# Minibinder edits against holo-[acyl-carrier-protein] synthase

The target was bacterial holo-[acyl-carrier-protein] synthase.

Target sequence: MIYGIGTDIVEVSRIEHSLAQFGEAFARRILNVQEWQTYASSKTQARFLAKRFAAKEAFAKALGTGLRAPVTFQNIAITHDELGKPVLALEPELQTLLDNKAIRFQHLSISDEKALATAFVILEC

Starting binder: DPEDNFDLWFSEFEKVFWRYVEEEGYSTNLSKEELDAFFQLIVDDLIAAGIIKSQEEGKAFKDWFYGN

Predicted starting complex, target first:
């Protein structure tokens, strides 16, 4: 049974301007600790951030709580499976919240075009 | 309790920032003092919208944003 669905669209240039203006502080508000080393070595940092920003916003929408603790950018990591597919990895506090709601499956799709990053999340019981 | 909302406020802050840049032509090449004033301008908008409840909460958000 579907618990919720969330989607988000983010302009890469919006993230570029925020990153240029606020620097590392901005990136640290979006990224989980697991994502930092990959981000730091990325040649396309603004695009990297835009995808994570969109995915984490989509997750919060699918859950329906908004970005209220423990549903935070830093409690969500985007990792990749053996095939390179993006997957959600949640900090224990956030995973406990999902368990209490009987949410057992999480589906993530991320796409980016020249100017946009998009994300789609489905949560299932 | 206020810190439970910092990520929500961050998301709304970023939207307002982009609106100032895109629609009102605000520069993204600001001095430290100009940036501080711009940050406070956005926080004031969020307070006026009822998203942040007070200047005290706005200061806490700013401290969190910069990691202070």
């Amino acid at each position: 049974m579907i618990y919720g669905i969330g989607t988000d669209i983010v302009e890469v240039s919006r993230i570029e301007h925020s990153l240029a203006q606020f620097g590392e502080a901005f990136a640290r508000r979006i990224l989980n600790v697991q994502e930092w080393q990959t981000y730091a070595s990325s040649k396309t940092q603004a695009r990297f951030l835009a995808k994570r920003f969109a995915a984490k916003e989509a997750f919060a929408k699918a859950l329906g709580t908004g970005l209220r603790a423990p549903v935070t950018f830093q409690n969500i990591a985007i990792t990749h499976d053996e095939l390179g597919k993006p997957v959600l990895a949640l900090e224990p506090e956030l995973q406990t919240l999902l368990d209490n709601k009987a949410i057992r499956f999480q589906h993530l799709s991320i796409s980016d075009e020249k100017a946009l990053a998009t994300a789609f999340v489905i949560l299932e019981c | 309790d206020p810190e439970d909302n910092f990520d929500l406020w961050f998301s709304e802050f970023e939207k307002v920032f982009w609106r100032y840049v895109e629609e009102e032509g605000y520069s993204t090449n600001l001095s430290k003092e100009e940036l501080d004033a711009f940050f406070q301008l956005i926080v004031d908008d969020l307070i006026a919208a009822g998203i942040i409840k007070s200047q005290e909460e706005g200061k806490a958000f700013k401290d969190w944003f910069y990691g202070n």

None of these binders was made or assayed, so every structure and binding effect described here is a prediction.

## 1. L35->F

The predicted effect of L35->F, relative to the starting binder, was to reduce binding sharply. In the binder's second helix, F35 lay against the target's Q21 and F22 just as leucine had, but binder L30 lost its contact with Q21. The larger ring may have crowded the neighboring loop.

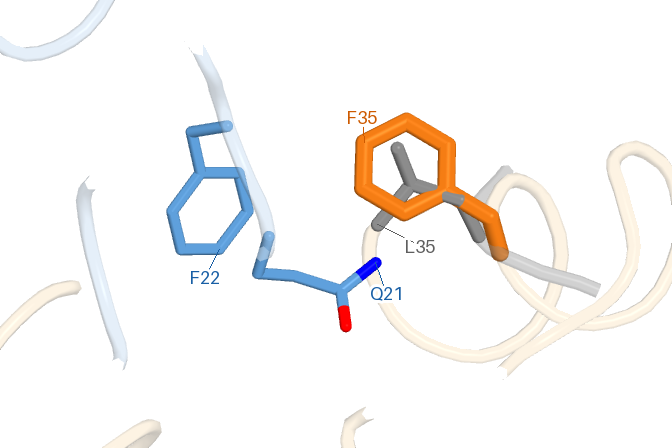
L35->F beside target Q21 and F22, with the old side chain in gray, the new one in orange and target residues in blue. In every panel, a dashed line is a polar contact in that particular model; only those that persist from model to model count as bonds in the text.

## 2. L8->F/F10->Y/F13->N

With L8->F/F10->Y/F13->N, the modelled binder appeared to bind much less tightly, and it could not be placed reliably. In the parent sequence, these first-helix residues all made nonpolar contacts: L8 with target L67, F10 with target F26, R29, I30 and F73, and F13 with target F22. Adding polar groups at 10 and 13 may have been costly, though no edit was isolated.

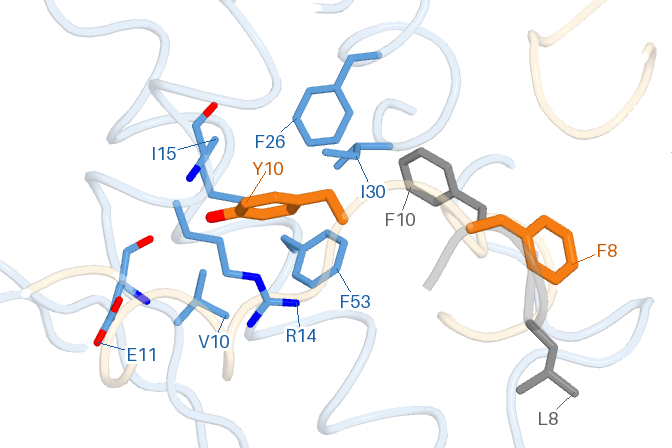
F10->Y and L8->F, overlaid on the parent's pose, with target residues including I15, F26, I30 and F53.

## 3. L8->F/W18->Y/T28->D

L8->F/W18->Y/T28->D was predicted to favor binding, and this mutant became the parent sequence. F8 kept the backbone hydrogen bond and packing with target L67, which suggested it had not been the main problem in mutant 2. Y18 still bonded to target E11 and touched R14. Both Y18 and the loop residue D28 lost contact with target H17, which binder V21 now met. These shifts did not clearly explain the gain.

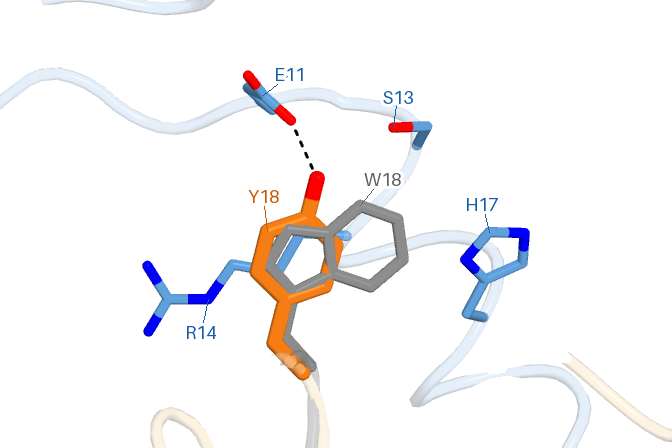
W18->Y with target E11, S13, R14 and H17.

## 4. W64->E

The W64->E mutant was compared with the parent sequence, and its predicted binding was judged far worse, with no dependable docking position. In the third helix, W64 had rested against target R29 and bonded to it through the backbone. Glutamate could in principle pair with arginine, but the broad indole surface was apparently worth more.

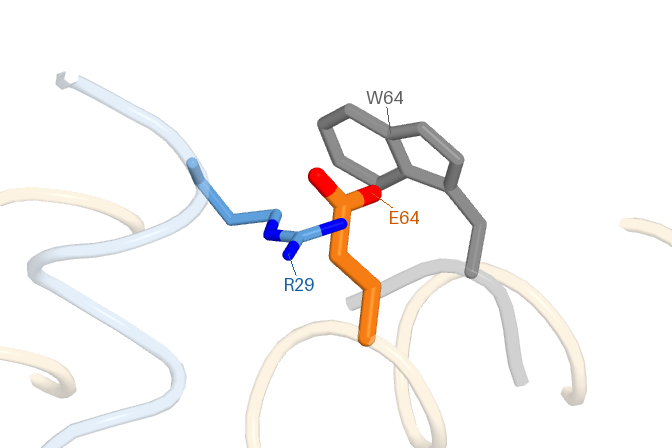
W64->E, overlaid on the parent's pose, beside target R29.

## 5. E14->I

E14->I did essentially nothing to predicted binding, and it was not kept. Isoleucine preserved this first-helix position's packing with target R14 and F26, while giving up the salt bridge to R14 and the hydrogen bond to S18. A better nonpolar match to F26 may have offset those losses.

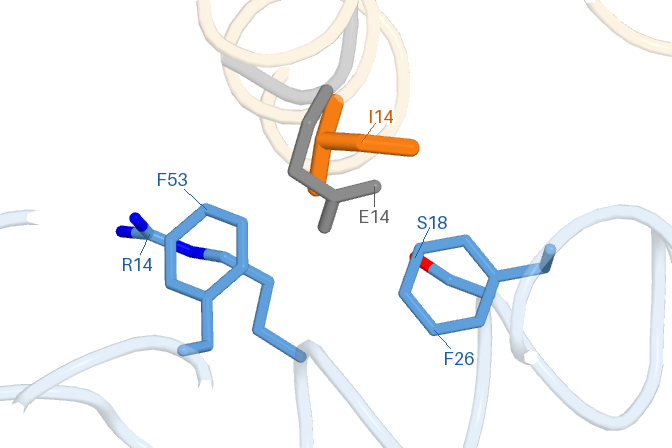
E14->I with target R14, S18, F26 and F53.

## 6. D4->A/F10->S/K15->V

With D4->A/F10->S/K15->V, computed binding was far weaker and the binder's placement was uncertain. D4 had touched target A69 and bonded to its backbone, while K15 had only grazed target R14. Serine could not fill the space F10 had occupied among target F26, I30 and F73, a plausible but unproven cause.

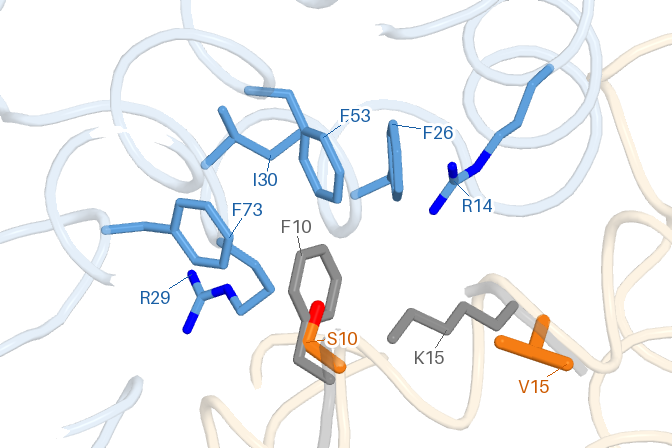
F10->S and K15->V, overlaid on the parent's pose, with target residues including R14, F26, I30 and F73.

## 7. F8->W/S11->D/F17->L

In the binder's first helix, F8->W/S11->D/F17->L disfavored predicted binding. W8 kept target L67 and also reached R68. D11 replaced serine's hydrogen bond to target E57 with a nearby, presumably repulsive, negative charge. L17 retained target S18 and F22 but lost H17 and Q21, and binder L35 also lost Q21. Either the charge or the reduced coverage could have mattered.

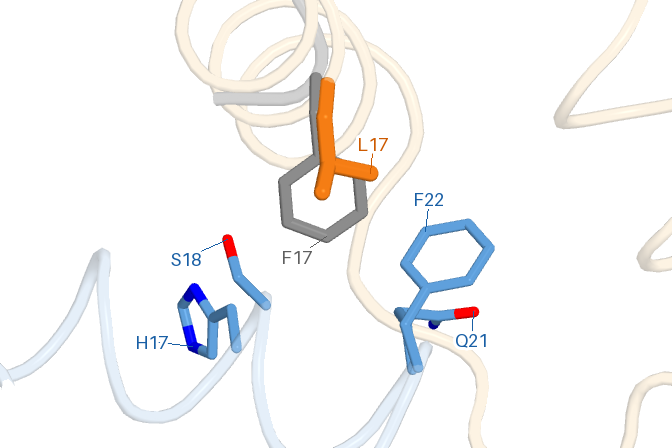
F17->L with target H17, S18, Q21 and F22.

## 8. Y26->E/F39->Y/Y66->R

Against the parent sequence, Y26->E/F39->Y/Y66->R was judged far worse in predicted binding, and no convincing complex emerged. Loop residue Y26 had touched target H17 and Q21, second-helix F39 had touched F22, and third-helix Y66 had touched A25. Trading two rings for charges and adding a hydroxyl to the third may have disrupted this packing or the binder's own fold.

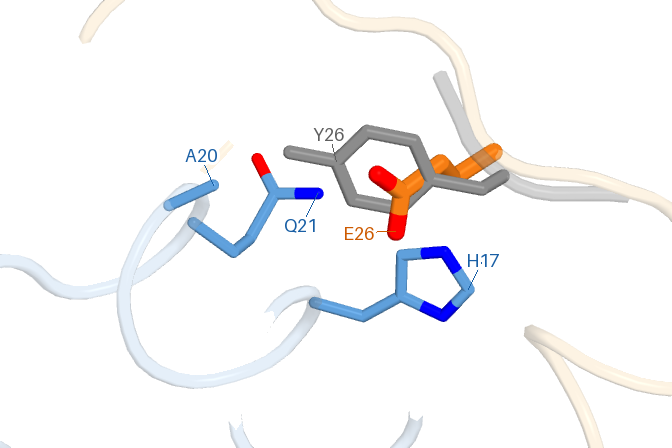
Y26->E, overlaid on the parent's pose, with target H17, A20 and Q21.

## 9. D4->Y

The computed effect of D4->Y was to reduce binding. Near the start of the first helix, D4 had nestled against A69 in a target loop and shared a backbone hydrogen bond with it. Y4 made no lasting contact. Aspartate often stabilizes the beginning of a helix, so it may have held the backbone in position.

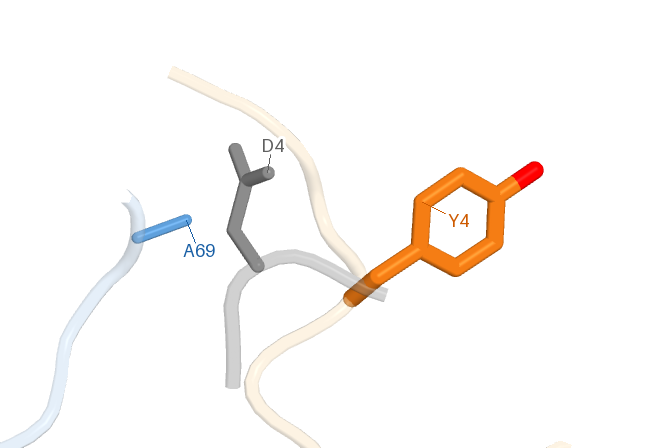
D4->Y beside target A69.

## 10. F8->W/F13->Y/K15->D

With F8->W/F13->Y/K15->D, the binder was expected to bind much less tightly, and its position was unresolved. F8 had met target L67, F13 had met F22, and K15 had lain at the edge of R14. Since W8 had docked in mutant 7, the added hydroxyl at 13 or the charge reversal at 15 seemed likelier causes.

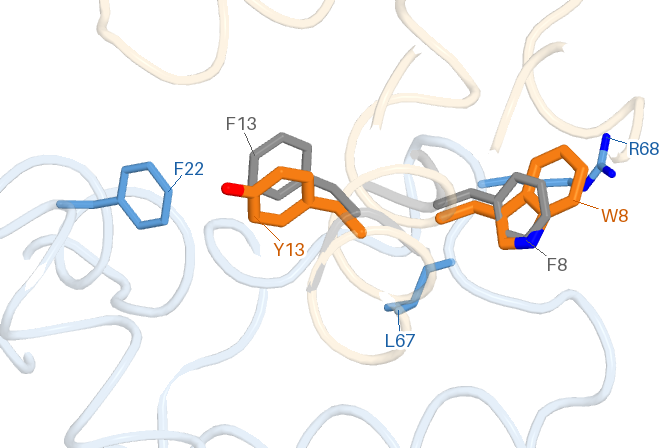
F8->W and F13->Y with target F22, L67 and R68.

## 11. F8->Y/F10->I/L30->W

F8->Y/F10->I/L30->W strongly disfavored binding in the prediction, leaving no trustworthy pose. The edits added a hydroxyl beside target L67, replaced the ring facing target F26 and F73 with a branched side chain, and enlarged a loop residue that had only brushed target Q21. Hydrophobicity alone may not have sufficed at 10, although the other edits could also have contributed.

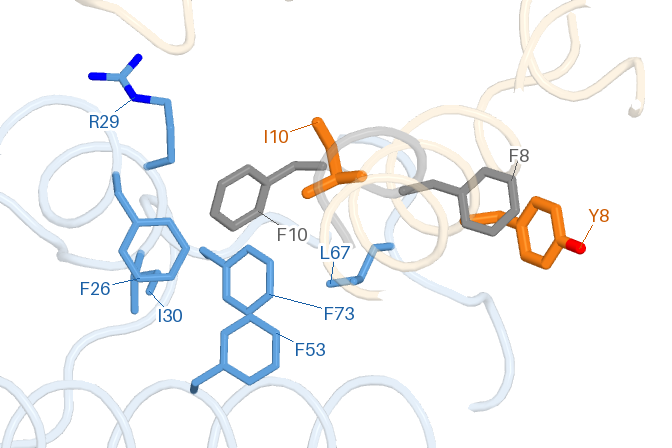
F10->I and F8->Y, overlaid on the parent's pose, with target residues including F26, I30, L67 and F73.

## 12. E14->Q

The E14->Q mutant was judged better in predicted binding and became the parent sequence. Q14 kept the hydrogen bond to target S18 and the packing with F26 but released R14, which formed a salt bridge with binder E22 instead. Binder Y18 switched its hydrogen bond from target E11 to S18. A neutral amide may have suited the spot beside F26 better than a charge, while keeping the bond that isoleucine had lacked.

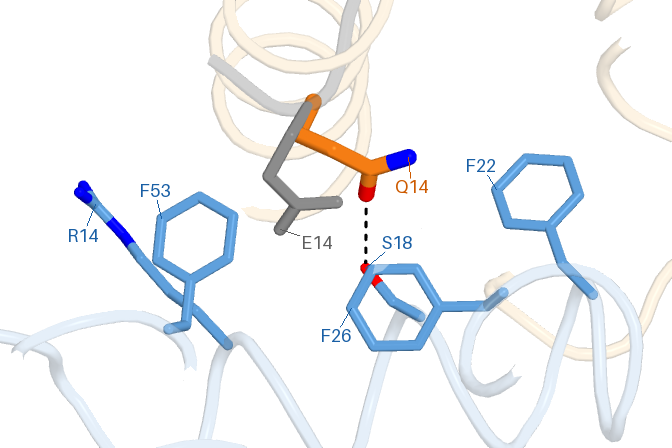
E14->Q with target R14, S18, F22, F26 and F53.

## 13. D45->E

D45->E left predicted binding essentially unchanged and was not carried forward. Neither residue at this second-helix position made a persistent contact with the target, so lengthening the acid had little to act on.

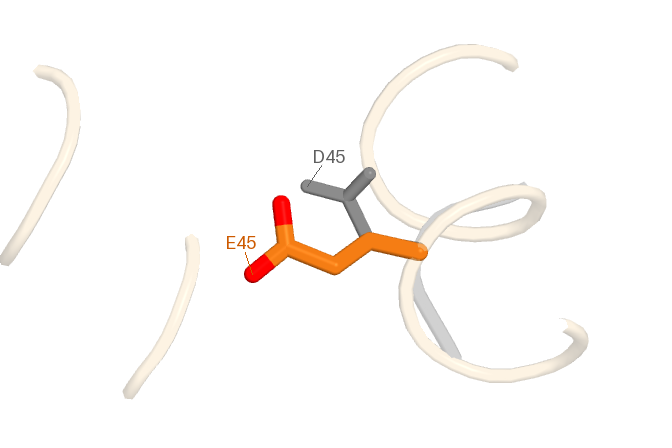
D45->E, with no target residue close enough to be drawn.

## 14. D4->P/F10->L/D28->F

With D4->P/F10->L/D28->F, modelled binding was far looser, and the binder found no reliable position. In the current parent sequence, D4 had formed a salt bridge with target R68, and D28 had hydrogen-bonded to target H17 and the Q21 backbone. Neither new side chain could reproduce aspartate's polar bonds, and leucine removed the ring at 10, so any of the edits could have been responsible.

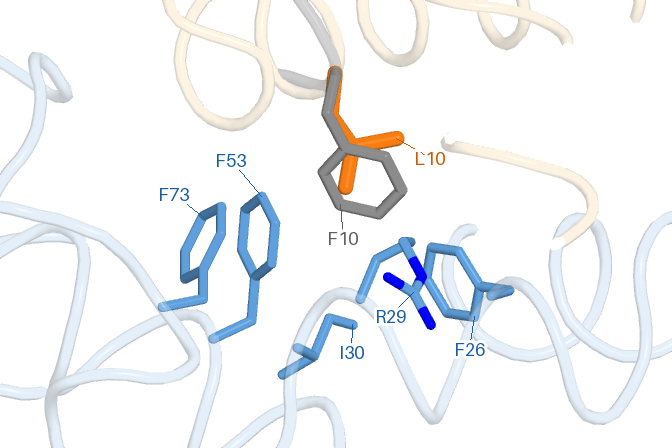
F10->L, overlaid on the parent's pose, with target F26, R29, I30, F53 and F73.

## 15. N29->V

N29->V, in the loop after the binder's first helix, was predicted to disfavor binding heavily, and docking became uncertain. N29 had bonded to target Q21 through its backbone, which valine also possesses. Asparagine readily adopts turn shapes that branched valine resists, so the edit may have distorted the loop.

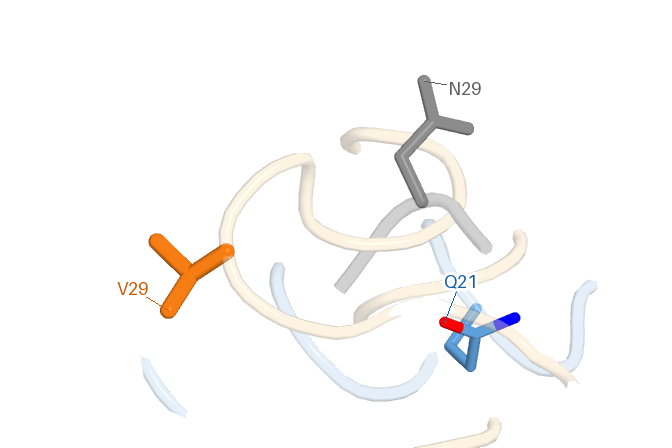
N29->V, overlaid on the parent's pose, beside target Q21.

## 16. S11->K/Q14->N/F17->M

Computed binding of S11->K/Q14->N/F17->M was judged far worse than that of the parent sequence. K11 formed a salt bridge with target E57, but the shorter N14 lost F26 while keeping S18, and M17 lost Q21 and F22. Binder D28 also gave up its packing with target H17 and its backbone bond to Q21. The new charge pair apparently could not compensate for the lost contacts.

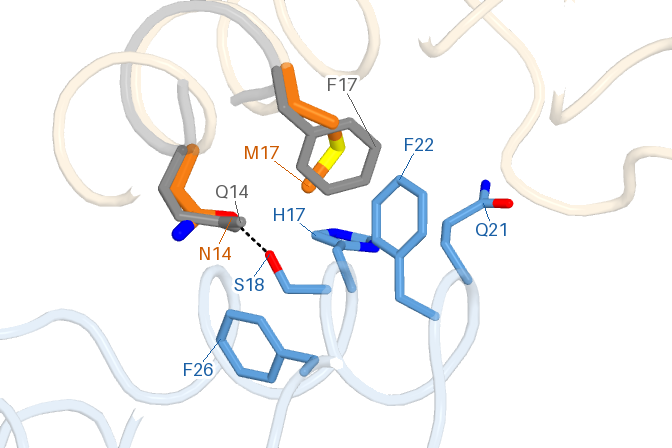
F17->M and Q14->N with target H17, S18, Q21, F22 and F26.

## 17. F17->Y/Y18->W/F38->L

The predicted effect of F17->Y/Y18->W/F38->L was to improve binding, and it became the parent sequence. Y17 kept the ring's contacts with target H17, S18, Q21 and F22 and added a hydrogen bond to the H17 backbone. W18, the starting residue restored, retained the bonds to target S18 and the R14 backbone and also reached F53. Position 38 stayed off the interface. The added contacts plausibly explained the gain, though no edit was tried alone.

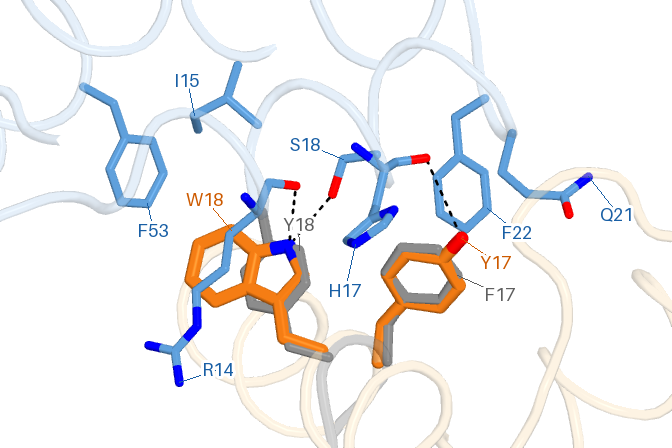
F17->Y and Y18->W with target residues including R14, H17, S18, F22 and F53.

## 18. F8->M/Q14->I/Y17->I

With F8->M/Q14->I/Y17->I, the binder appeared in the model to bind much less tightly. M8 kept target L67, and I14 exchanged the S18 hydrogen bond for contacts with F22 and F53. I17 merely skimmed target H17, and binder D28 lost its hold on that histidine. Isoleucine at 14 had been neutral in an earlier background, which made the missing ring at 17 the leading suspect.

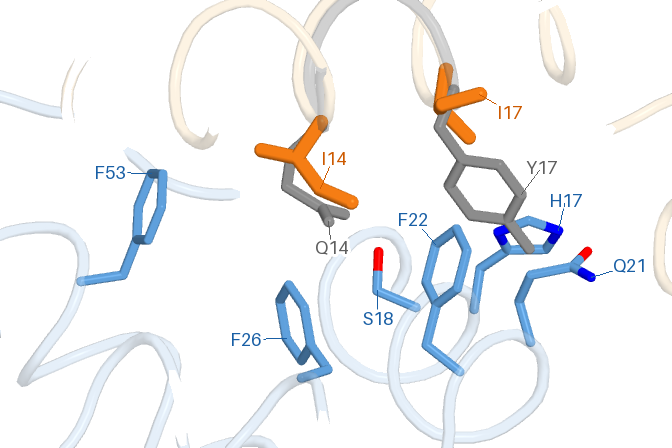
Q14->I and Y17->I with target H17, S18, Q21, F22, F26 and F53.

## 19. D28->R/L30->P/F65->Y

D28->R/L30->P/F65->Y was predicted to disfavor binding. R28 lost target H17 and A20, and P30, which has no backbone NH, lost leucine's hydrogen bond to target Q21. Binder N29 and Y17 also lost their bonds to Q21 and H17, respectively. Y65 preserved the contacts with target F22, A25 and R29, so the loop edits seemed the likelier cause.

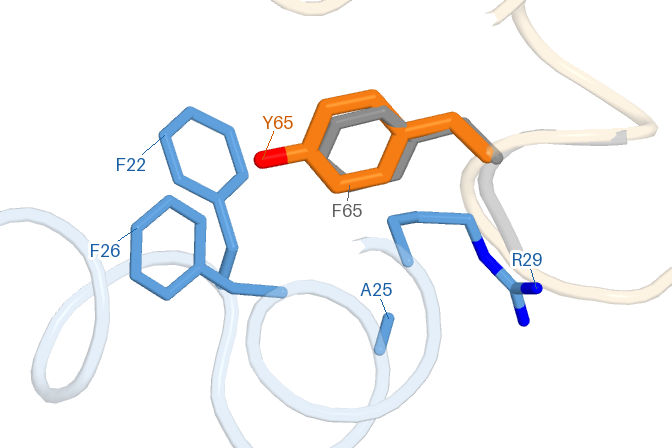
F65->Y with target F22, A25, F26 and R29.

## What the predictions favored

Mutant 17 was the best design, with a confidently modelled interface and far better predicted binding than the start. It carried L8->F/E14->Q/F17->Y/T28->D/F38->L.

Final binder: DPEDNFDFWFSEFQKVYWRYVEEEGYSDNLSKEELDALFQLIVDDLIAAGIIKSQEEGKAFKDWFYGN

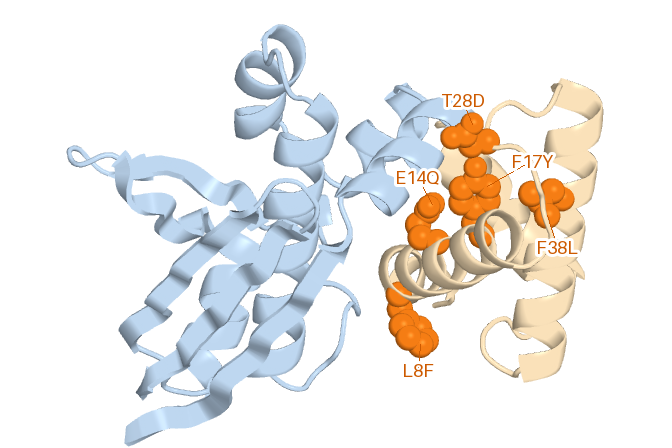
The final complex, with the target in pale blue, the binder in pale orange and side chains that differ from the start as orange spheres.

The predictions favored an aromatic face on the binder's first helix: F10 among target F26, I30 and F73, F13 against F22, tyrosine at 17 across H17 to F22, and tryptophan at 18 by R14 and F53. Every mutant that replaced F10 or F13, or removed the ring at 17, fared worse, although all carried other edits too. Leucine or phenylalanine at 8 covered target L67.

Among the polar positions, the models preferred aspartate at 4 beside the target's R68 and A69, serine at 11 facing E57, and glutamine at 14 between S18 and F26, with binder E22 pairing with target R14. They also favored a binder loop of D28, N29 and L30 bonded to target Q21, leucine at 35, and W64 against target R29.

Single edits argued against an aromatic ring at 4 or 35, valine at 29 and glutamate at 64. Combined edits suggested avoiding a charge at 11 and proline at 30, and a new salt bridge did not appear to make up for lost aromatic packing.